# Designing a minibinder against a Bacillota endo-beta-N-acetylglucosamidase-like protein

A protein surface that mixes oily and charged groups poses two problems at once. A binder has to cover the hydrophobic side chains, and it has to offer partners to the polar groups that lose water along the way. The site studied here, on a mannosyl-glycoprotein endo-beta-N-acetylglucosamidase-like domain-containing protein from Bacillota, was such a surface: a mostly helical patch of aromatic rings and branched hydrocarbons, alongside aspartates, amides and a lysine.

The target sequence, possibly one domain of the full protein: MEVNQYFYSLAKISAQKAAENGVHVDPKFIYTQWYIETGGFTSQLQATHHNLGGVTASDGSWRHFTDFIDFANYFGNYLTYYREDGMTNATSLYSYINALYNGGYFTADFNSYYGSVLQVFNTINF

The starting design, a 63-residue minibinder: MRREVTEDLLRAIESWADEGDARAVRFFARELRGYLERYGLLTDEDRARLERLRARAEERARQ

A model of the two together, with the target as the first chain:
Amino acid sequence: MEVNQYFYSLAKISAQKAAENGVHVDPKFIYTQWYIETGGFTSQLQATHHNLGGVTASDGSWRHFTDFIDFANYFGNYLTYYREDGMTNATSLYSYINALYNGGYFTADFNSYYGSVLQVFNTINF
Amino acid sequence: MRREVTEDLLRAIESWADEGDARAVRFFARELRGYLERYGLLTDEDRARLERLRARAEERARQ
């Protein structure tokens, strides 16, 4: 599967922002997560909200962002909220997804979510 | 936003322009231009380059 260079560059923005705050994550993990959350970047919520990560407001709806670049910067800072959940040392896909699970990013079954992300990750030609 | 990142985004838009994907170029060039304007980062060169990419994409799409 060919990587979408624009969205992958956005994932690099998120990774760089996180790194500025001491959280070191591979942009490949971020990109793959966004791919899953948007159904391969085809979600209507992506288009109307500029939200690649399914980040929710207090009422459970997706948050709105002005553009995808603003989203990418927000998401990088957002990942630092998971510092206490294992995100700081999340150097593998498993540890990245595990930190998100520990911090409540998703409530779906861990093995189901991780399995889906891993399958997609293994098919992307970065 | 660092210049290297802006160049990465511009190169991605240029790839779409070369493919004649006028819809993608129109959408993402507007996104990038809007971001750069809001944060005082838009150079005259960037603005001109984005317009050339839009025009290229539209010309290619007619072929």

The binder met the target mainly through its first two helices. A script chose the substitutions, and each variant was built on and compared with the best sequence so far, called the working design. All structures and binding effects described here were computed, and none was measured.

1. The first variant changed Phe28 to His in the binder's second helix, where the phenyl ring lay against target Tyr6, Phe7 and Phe68. The modelled interaction got weaker, and the substitution was dropped. Histidine still reached target Tyr6 and Phe68 but lost Phe7, suggesting that a smaller, more polar ring filled this aromatic cluster less well.

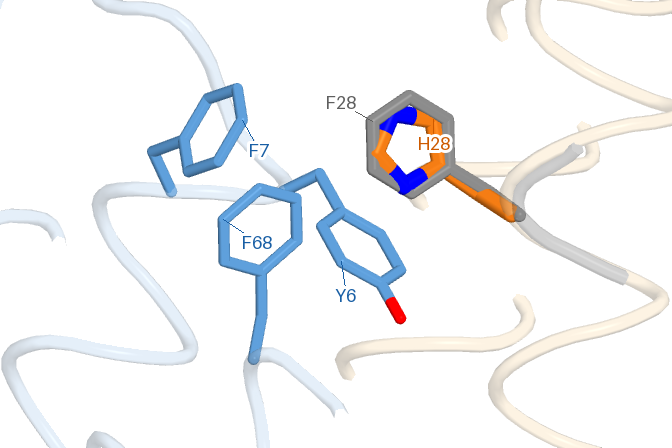
Binder Phe28 to His beside target Tyr6, Phe7 and Phe68, with the old side chain in gray, the new one in orange and target residues in blue. These views use one predicted model apiece and draw its polar contacts as dashes; the description keeps to bonds found in a majority of the models.

2. Arg38 to Tyr replaced a second-helix residue that touched target Thr66 and formed salt bridges with target Asp67 and Asp70. By the model, this variant was far less likely to bind, and it could not be placed reliably on the target. A neutral phenol cannot balance two carboxylates, so the lost positive charge was a likely cause.

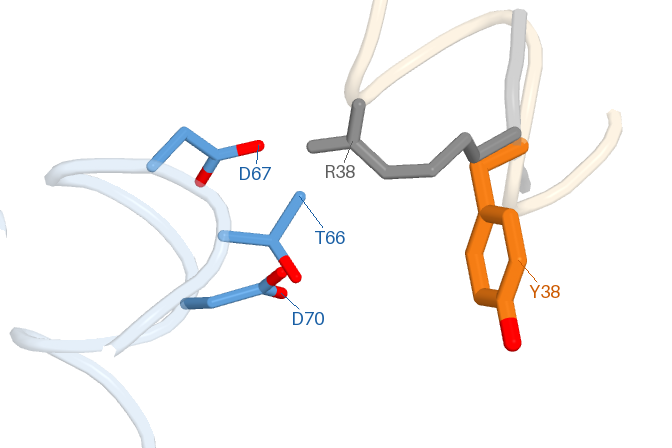
Binder Arg38 to Tyr, with target Thr66, Asp67 and Asp70.

3. Four substitutions came together in the second helix: Phe27 to Tyr, Phe28 to Leu, Leu32 to Val and Arg38 to Lys. Both phenylalanines had met the target's aromatic cluster, the leucine had grazed target Tyr6 and Ile69, and the arginine had bridged the aspartates. The set was predicted to be very damaging and gave no dependable bound structure. Each exchange looked conservative, but their combined changes in shape may have spoiled the fit.

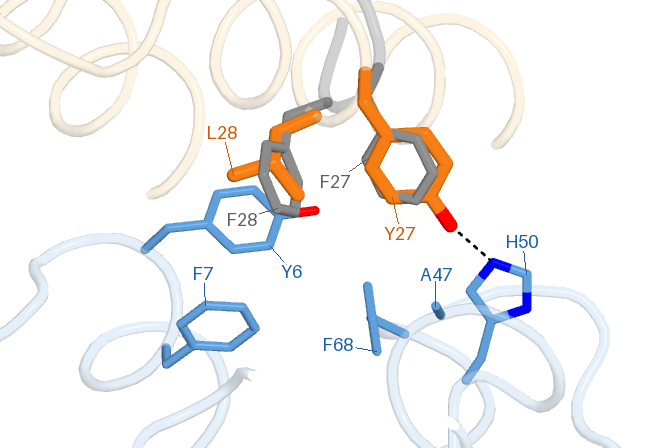
Binder Phe28 to Leu and Phe27 to Tyr, with target Tyr6, Phe7, His50 and Phe68.

4. Ala12 to Leu enlarged a first-helix residue whose methyl group rested on target Gln5 and Tyr6. The result was far inferior by the score. The model found no convincing arrangement for the pair, perhaps because the helix ran too close to the target here to accommodate three more carbons easily.

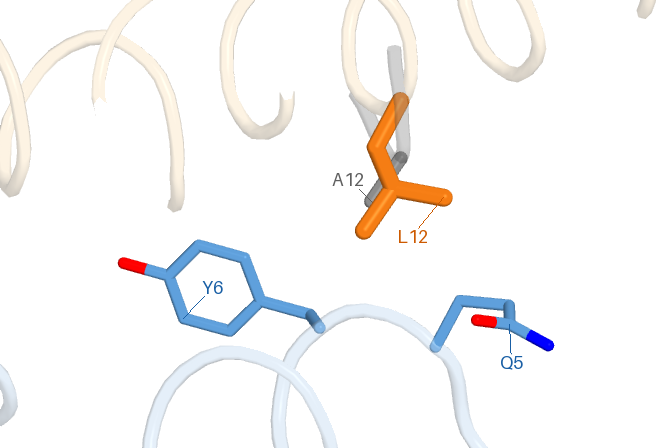
Binder Ala12 to Leu, with target Gln5 and Tyr6.

5. Phe28 to Met put a flexible chain in place of the ring that contacted target Tyr6, Phe7 and Phe68. The modelled interaction got much weaker, and the binder's position became uncertain. Since methionine is also hydrophobic, the flat, rigid shape of phenylalanine probably mattered, which would fit the milder penalty for histidine.

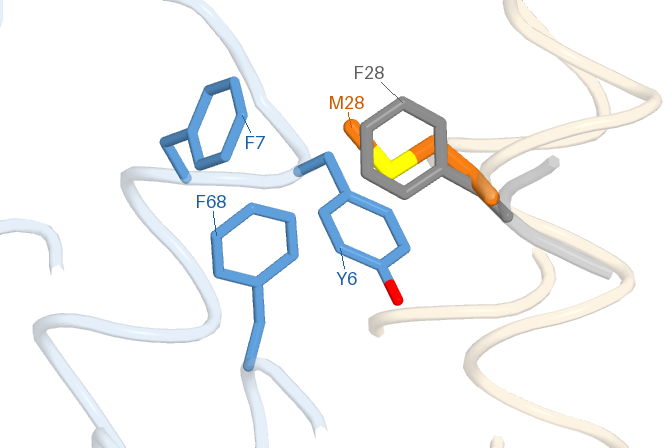
Binder Phe28 to Met, with target Tyr6, Phe7 and Phe68.

6. This variant combined Arg2 to Ser, Asp8 to Tyr, Leu9 to Trp and Phe27 to Thr. On the target, the arginine had touched Gln16, the aspartate had brushed Ser9 and Lys12, the leucine had covered Tyr6 and Ile69, and the phenylalanine had met Phe68. The combination was predicted to be very harmful, and no reliable complex emerged. Two new bulky rings may have crowded the first helix, though neither was tested alone.

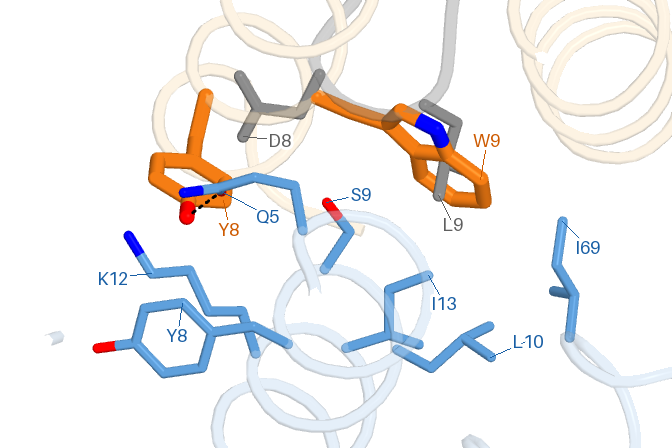
Binder Leu9 to Trp and Asp8 to Tyr, with target residues including Ser9, Leu10, Lys12, Ile13 and Ile69.

7. Arg2 to Ile altered the binder's opening loop, where arginine leaned on target Gln16. The model rated this variant much less likely to bind. Isoleucine made no lasting contact with the target, but that small difference did not readily explain so large a penalty.

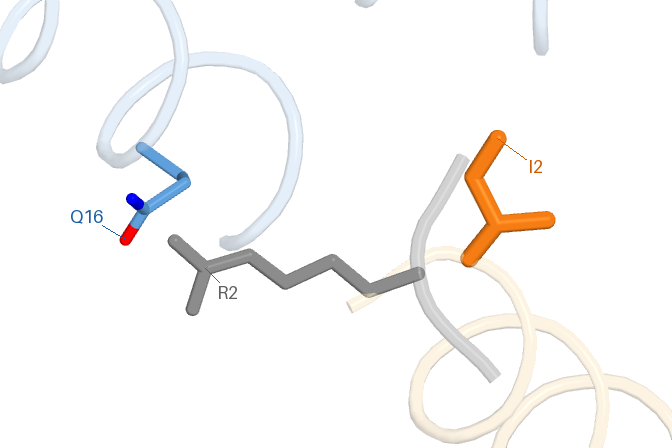
Binder Arg2 to Ile, with target Gln16.

8. Next came Arg2 to Tyr, Val5 to Thr, Leu9 to Phe and Glu31 to Phe. Between them, the first three had touched target Gln16, Ile13, Tyr6 and Ile69, while the second-helix glutamate had hydrogen-bonded to target His50 and the backbone of target Phe68. The variant was far inferior by the score, with no trustworthy placement. A phenyl ring cannot make those hydrogen bonds, which was one possible cause among several.

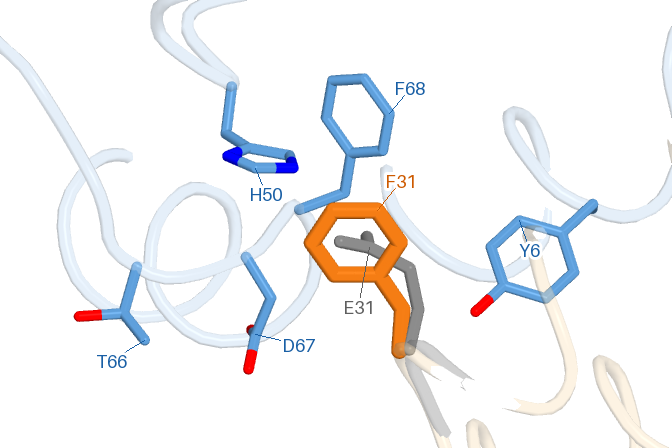
Binder Glu31 to Phe, overlaid on the working design's pose, with target Tyr6, His50, Asp67 and Phe68.

9. Val5 to Ala, Trp16 to Tyr, Glu31 to His and Tyr39 to Arg changed residues whose target partners included Ile13, Tyr6, His50 and Asp70, respectively. The modelled interaction became much weaker. On the target, alanine still touched Ile13, tyrosine hydrogen-bonded to Asn4, histidine bonded to His50, and arginine formed a salt bridge with Asp70. However, the bond to the target's Phe68 backbone disappeared, binder Phe28 lost target Phe68, and binder Arg38 lost its bridge to target Asp70, possibly through competition with the new arginine. These losses may have outweighed the gains, which included salt bridges to target Lys12 and Glu20.

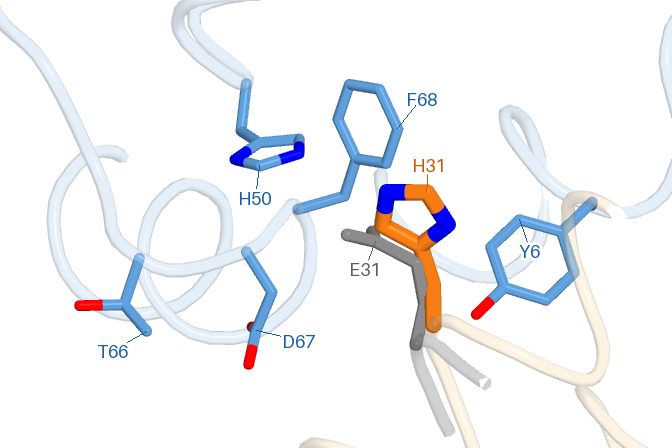
Binder Glu31 to His, with target Tyr6, His50, Asp67 and Phe68.

10. Tyr35 to Trp enlarged a second-helix ring that lay across target Asp67, Ile69 and Asp70 and hydrogen-bonded to target Asn73. This was predicted to be highly damaging, and the binding geometry was left unresolved. Tyrosine probably supplied both a ring of suitable size and a well-placed hydroxyl, a pairing that indole could not copy.

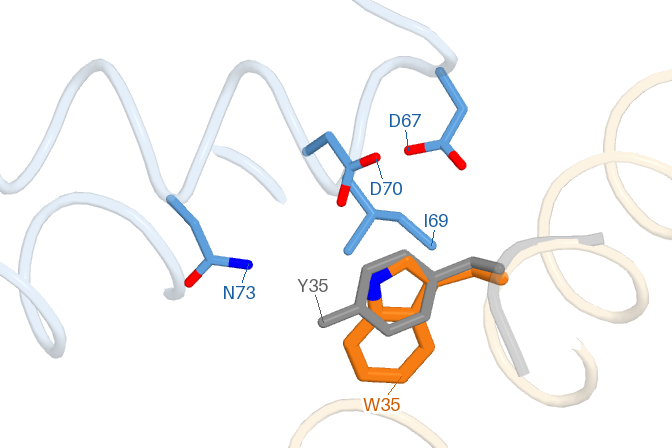
Binder Tyr35 to Trp, with target Asp67, Ile69, Asp70 and Asn73.

11. Asp8 to Thr and Ala12 to Tyr were joined by Phe28 to Trp and Tyr39 to Arg. The first pair had faced target Gln5, Tyr6, Ser9 and Lys12, and the second had met the aromatic cluster and target Asp70. Binding was far less likely, by the model, which settled on no clear complex. Extra bulk at binder positions 12 and 28 was a plausible cause. The starting sequence remained the working design.

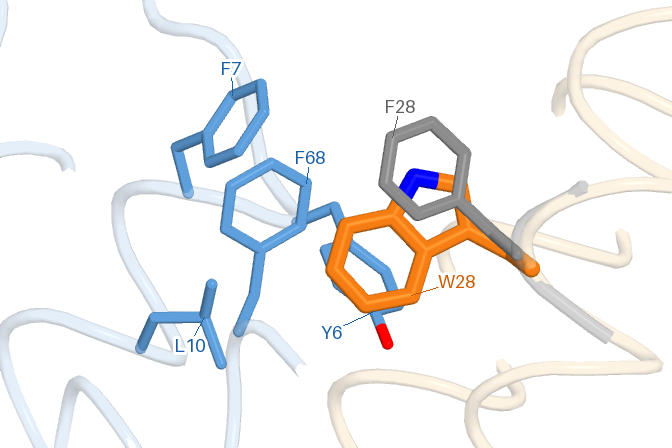
Binder Phe28 to Trp, overlaid on the working design's pose, with target Tyr6, Phe7, Leu10 and Phe68.

12. Phe27 to Leu removed a second-helix ring that rested against target Phe68. The substitution was predicted to be advantageous and entered the working design. Leucine itself had no persistent target contact, but binder Glu31 exchanged its hydrogen bond to target His50 for one to target Tyr6 and settled against target Phe68 and Ile69. The smaller side chain may have helped indirectly, by letting this part of the helix seat differently.

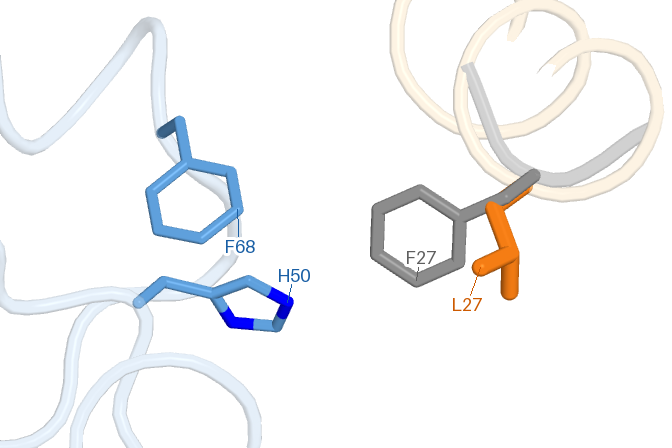
Binder Phe27 to Leu, with target His50 and Phe68.

13. Glu31 to Asp shortened that glutamate by one methylene. It had been bonding to target Tyr6 and the Phe68 backbone, touching target Ile69, and sitting near the like charge of target Asp67. The modelled interaction got far weaker, so glutamate stayed. No reliable structure showed why, although a shifted carboxylate may have been hard to accommodate in this particular sequence.

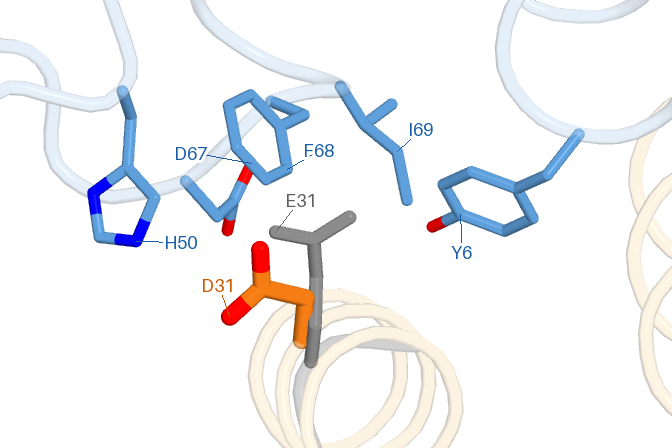
Binder Glu31 to Asp, with target Tyr6, Asp67, Phe68 and Ile69.

14. Val5 to Ser placed a hydroxyl early in the first helix, where valine had touched target Ile13. The variant was superior by the score and became the working design. Serine kept that contact and added a hydrogen bond to target Gln16, while binder Leu9 gained contact with target Leu10. A small polar residue seemed to suit this boundary between hydrocarbon and amide.

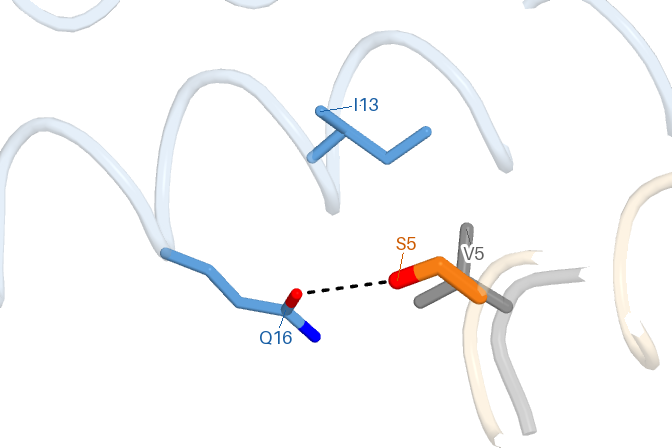
Binder Val5 to Ser, with target Ile13 and Gln16.

15. Ala12 to Leu, Trp16 to Leu, Tyr39 to Arg and Glu59 to Ala were made together. The first two had rested on target Tyr6, the tyrosine had bonded to target Asp70, and the third-helix glutamate had no regular target partner. The set was predicted to be very harmful, and its docking was uncertain. Binder Leu12 was the leading suspect, given its earlier result alone.

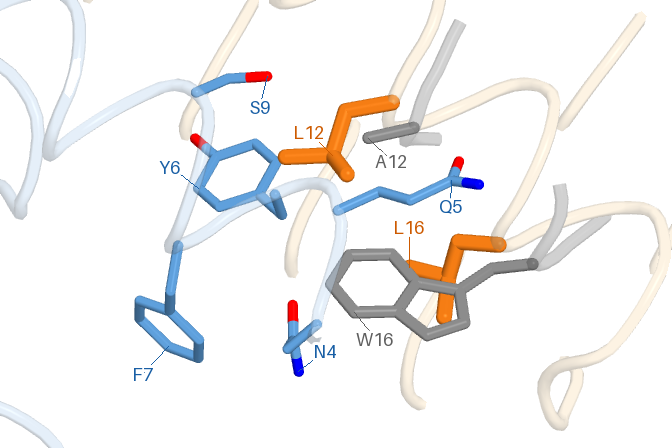
Binder Ala12 to Leu and Trp16 to Leu, overlaid on the working design's pose, with target Asn4, Gln5, Tyr6, Phe7 and Ser9.

16. Another variant carried Arg2 to Ser, Trp16 to Tyr, Arg23 to Ala and Glu31 to Asp. Binder Arg2 had contacted target Gln16 and Glu20, the tryptophan had lain on target Tyr6, and the glutamate had bonded to target Tyr6 and the Phe68 backbone. Binder Arg23, in the second helix, had no stable target contact. By the model, this variant was more likely to bind, and all four substitutions were carried forward. Binder Tyr16 hydrogen-bonded to target Asn4 and the Gln5 backbone, and binder Asp31 kept both of glutamate's bonds. Binder Asp8 and Ser15 gained bonds to target Ser9 and Gln5, respectively, and binder Leu32 closed onto target Ile69. Meanwhile, position 2 let go of the target and binder Phe28 lost target Phe68. Aspartate had fared very badly alone, so its effect apparently depended on its companions, and no single substitution could take the credit.

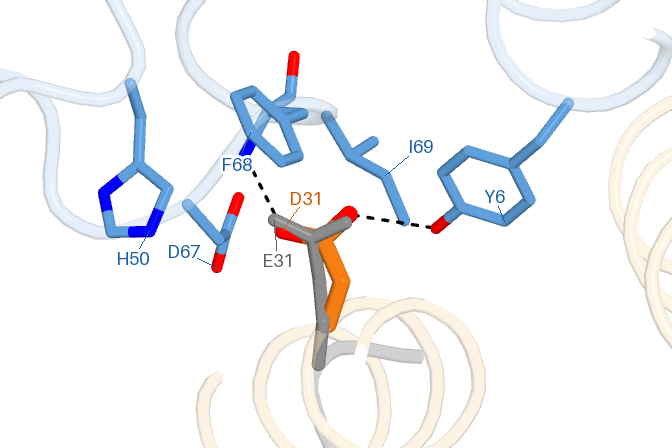
Binder Glu31 to Asp, with target Tyr6, His50, Asp67, Phe68 and Ile69.

17. Asp8 to Ile, Tyr16 to Arg, Asp31 to Tyr and Leu32 to Phe followed. The first three had supplied polar links to target Ser9, Lys12, Asn4, Gln5, Tyr6 and Phe68, and the leucine had touched target Ile69. The modelled interaction got much weaker, leaving no credible bound arrangement. Removing two carboxylates while adding bulk probably disrupted both hydrogen bonding and fit.

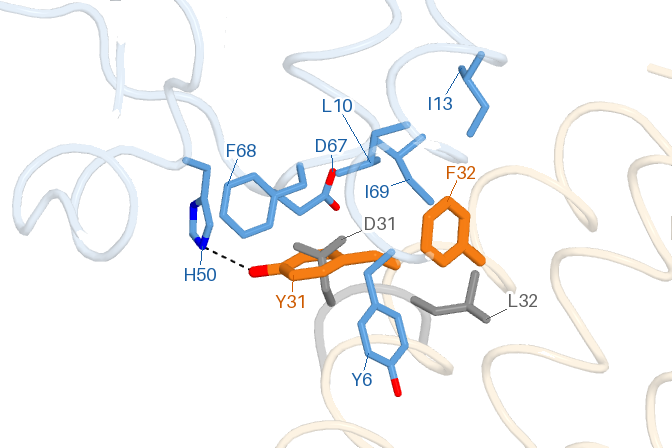
Binder Asp31 to Tyr and Leu32 to Phe, with target residues including Tyr6, Asp67, Phe68 and Ile69.

18. Ala12 to Leu was tried alone on the updated working design, where alanine still sat against target Gln5 and Tyr6. It was predicted to be very damaging. Leucine kept both contacts, but binder Asp8 lost its hydrogen bond to target Ser9 and its salt bridge to target Lys12, and binder Leu9 came away from target Tyr6. The larger side chain appeared to wedge the neighboring turn of helix off the surface.

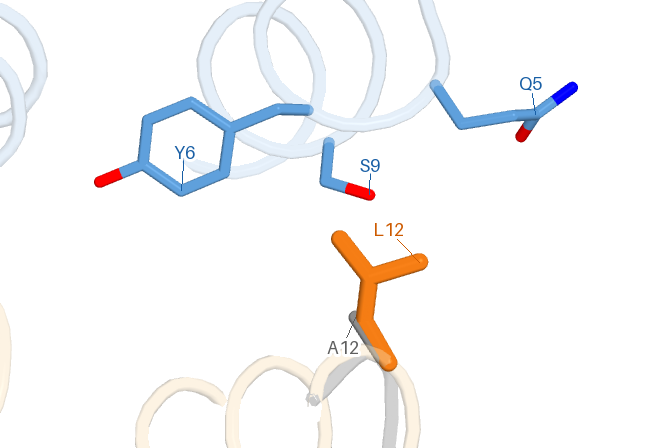
Binder Ala12 to Leu, with the earlier binder overlaid on the variant's pose beside target Gln5, Tyr6 and Ser9.

19. Ser15 to Asn lengthened a first-helix residue that hydrogen-bonded to target Gln5. The substitution was predicted to be tolerated, with essentially no change, so the working design kept serine. Asparagine preserved the bond and added some packing against the same glutamine, suggesting that either polar group could serve.

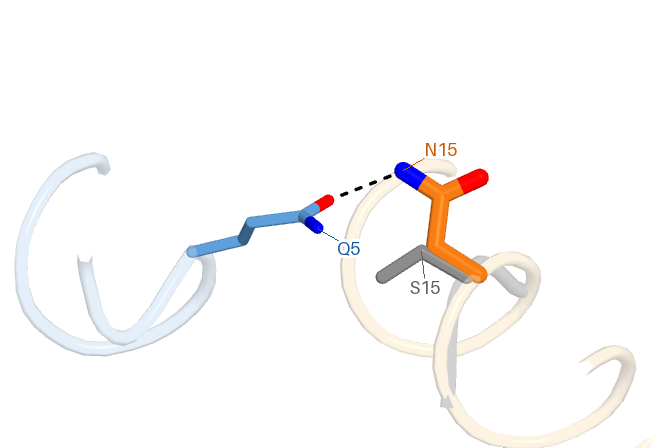
Binder Ser15 to Asn, with target Gln5.

The best design overall was variant 16, which carried Arg2 to Ser, Val5 to Ser, Trp16 to Tyr, Arg23 to Ala, Phe27 to Leu and Glu31 to Asp. It was far superior to the start by the score, and its interface was predicted with confidence.

Its sequence: MSRESTEDLLRAIESYADEGDAAAVRLFARDLRGYLERYGLLTDEDRARLERLRARAEERARQ

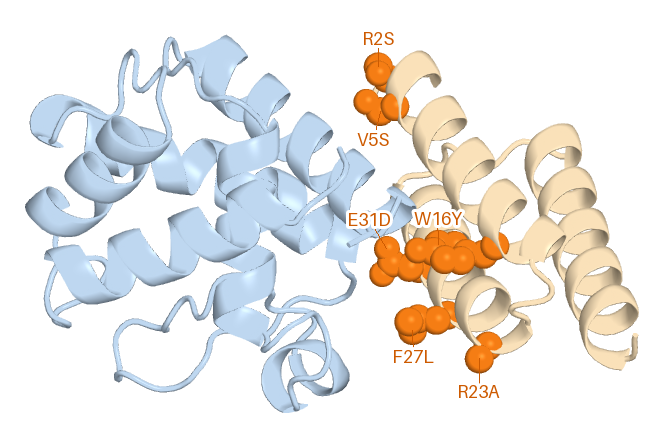
The whole final complex, with the target in pale blue, the binder in pale orange and side chains that differ from the start as orange spheres.

The predictions favored a closely fitted hydrophobic center. Binder Phe28 lay against target Tyr6 and Phe7, and neither histidine nor methionine matched it. Binder Leu9, Ile13 and Leu32 together covered target Tyr6, Leu10, Ile13 and Ile69, although none was varied alone. Smaller side chains were preferred at two nearby binder positions: alanine over leucine at 12, and leucine over phenylalanine at 27.

Around that center, the model favored matched polar partners. On the binder's second helix, Arg38 bridged target Asp67 and Asp70, while binder Tyr35 and Tyr39 bonded to target Asn73 and Asp70. On its first helix, Ser5, Ser15 and Tyr16 offered hydrogen bonds to the target's amides, and binder Asp8 paired with target Lys12. Binder position 31 did best with a carboxylate reaching target Tyr6 and the Phe68 backbone, with the acceptable length depending on the surrounding sequence. The predictions argued against adding bulk at binder positions 12 and 35, giving up the phenyl ring at 28, or replacing the arginine that faced the target's two aspartates.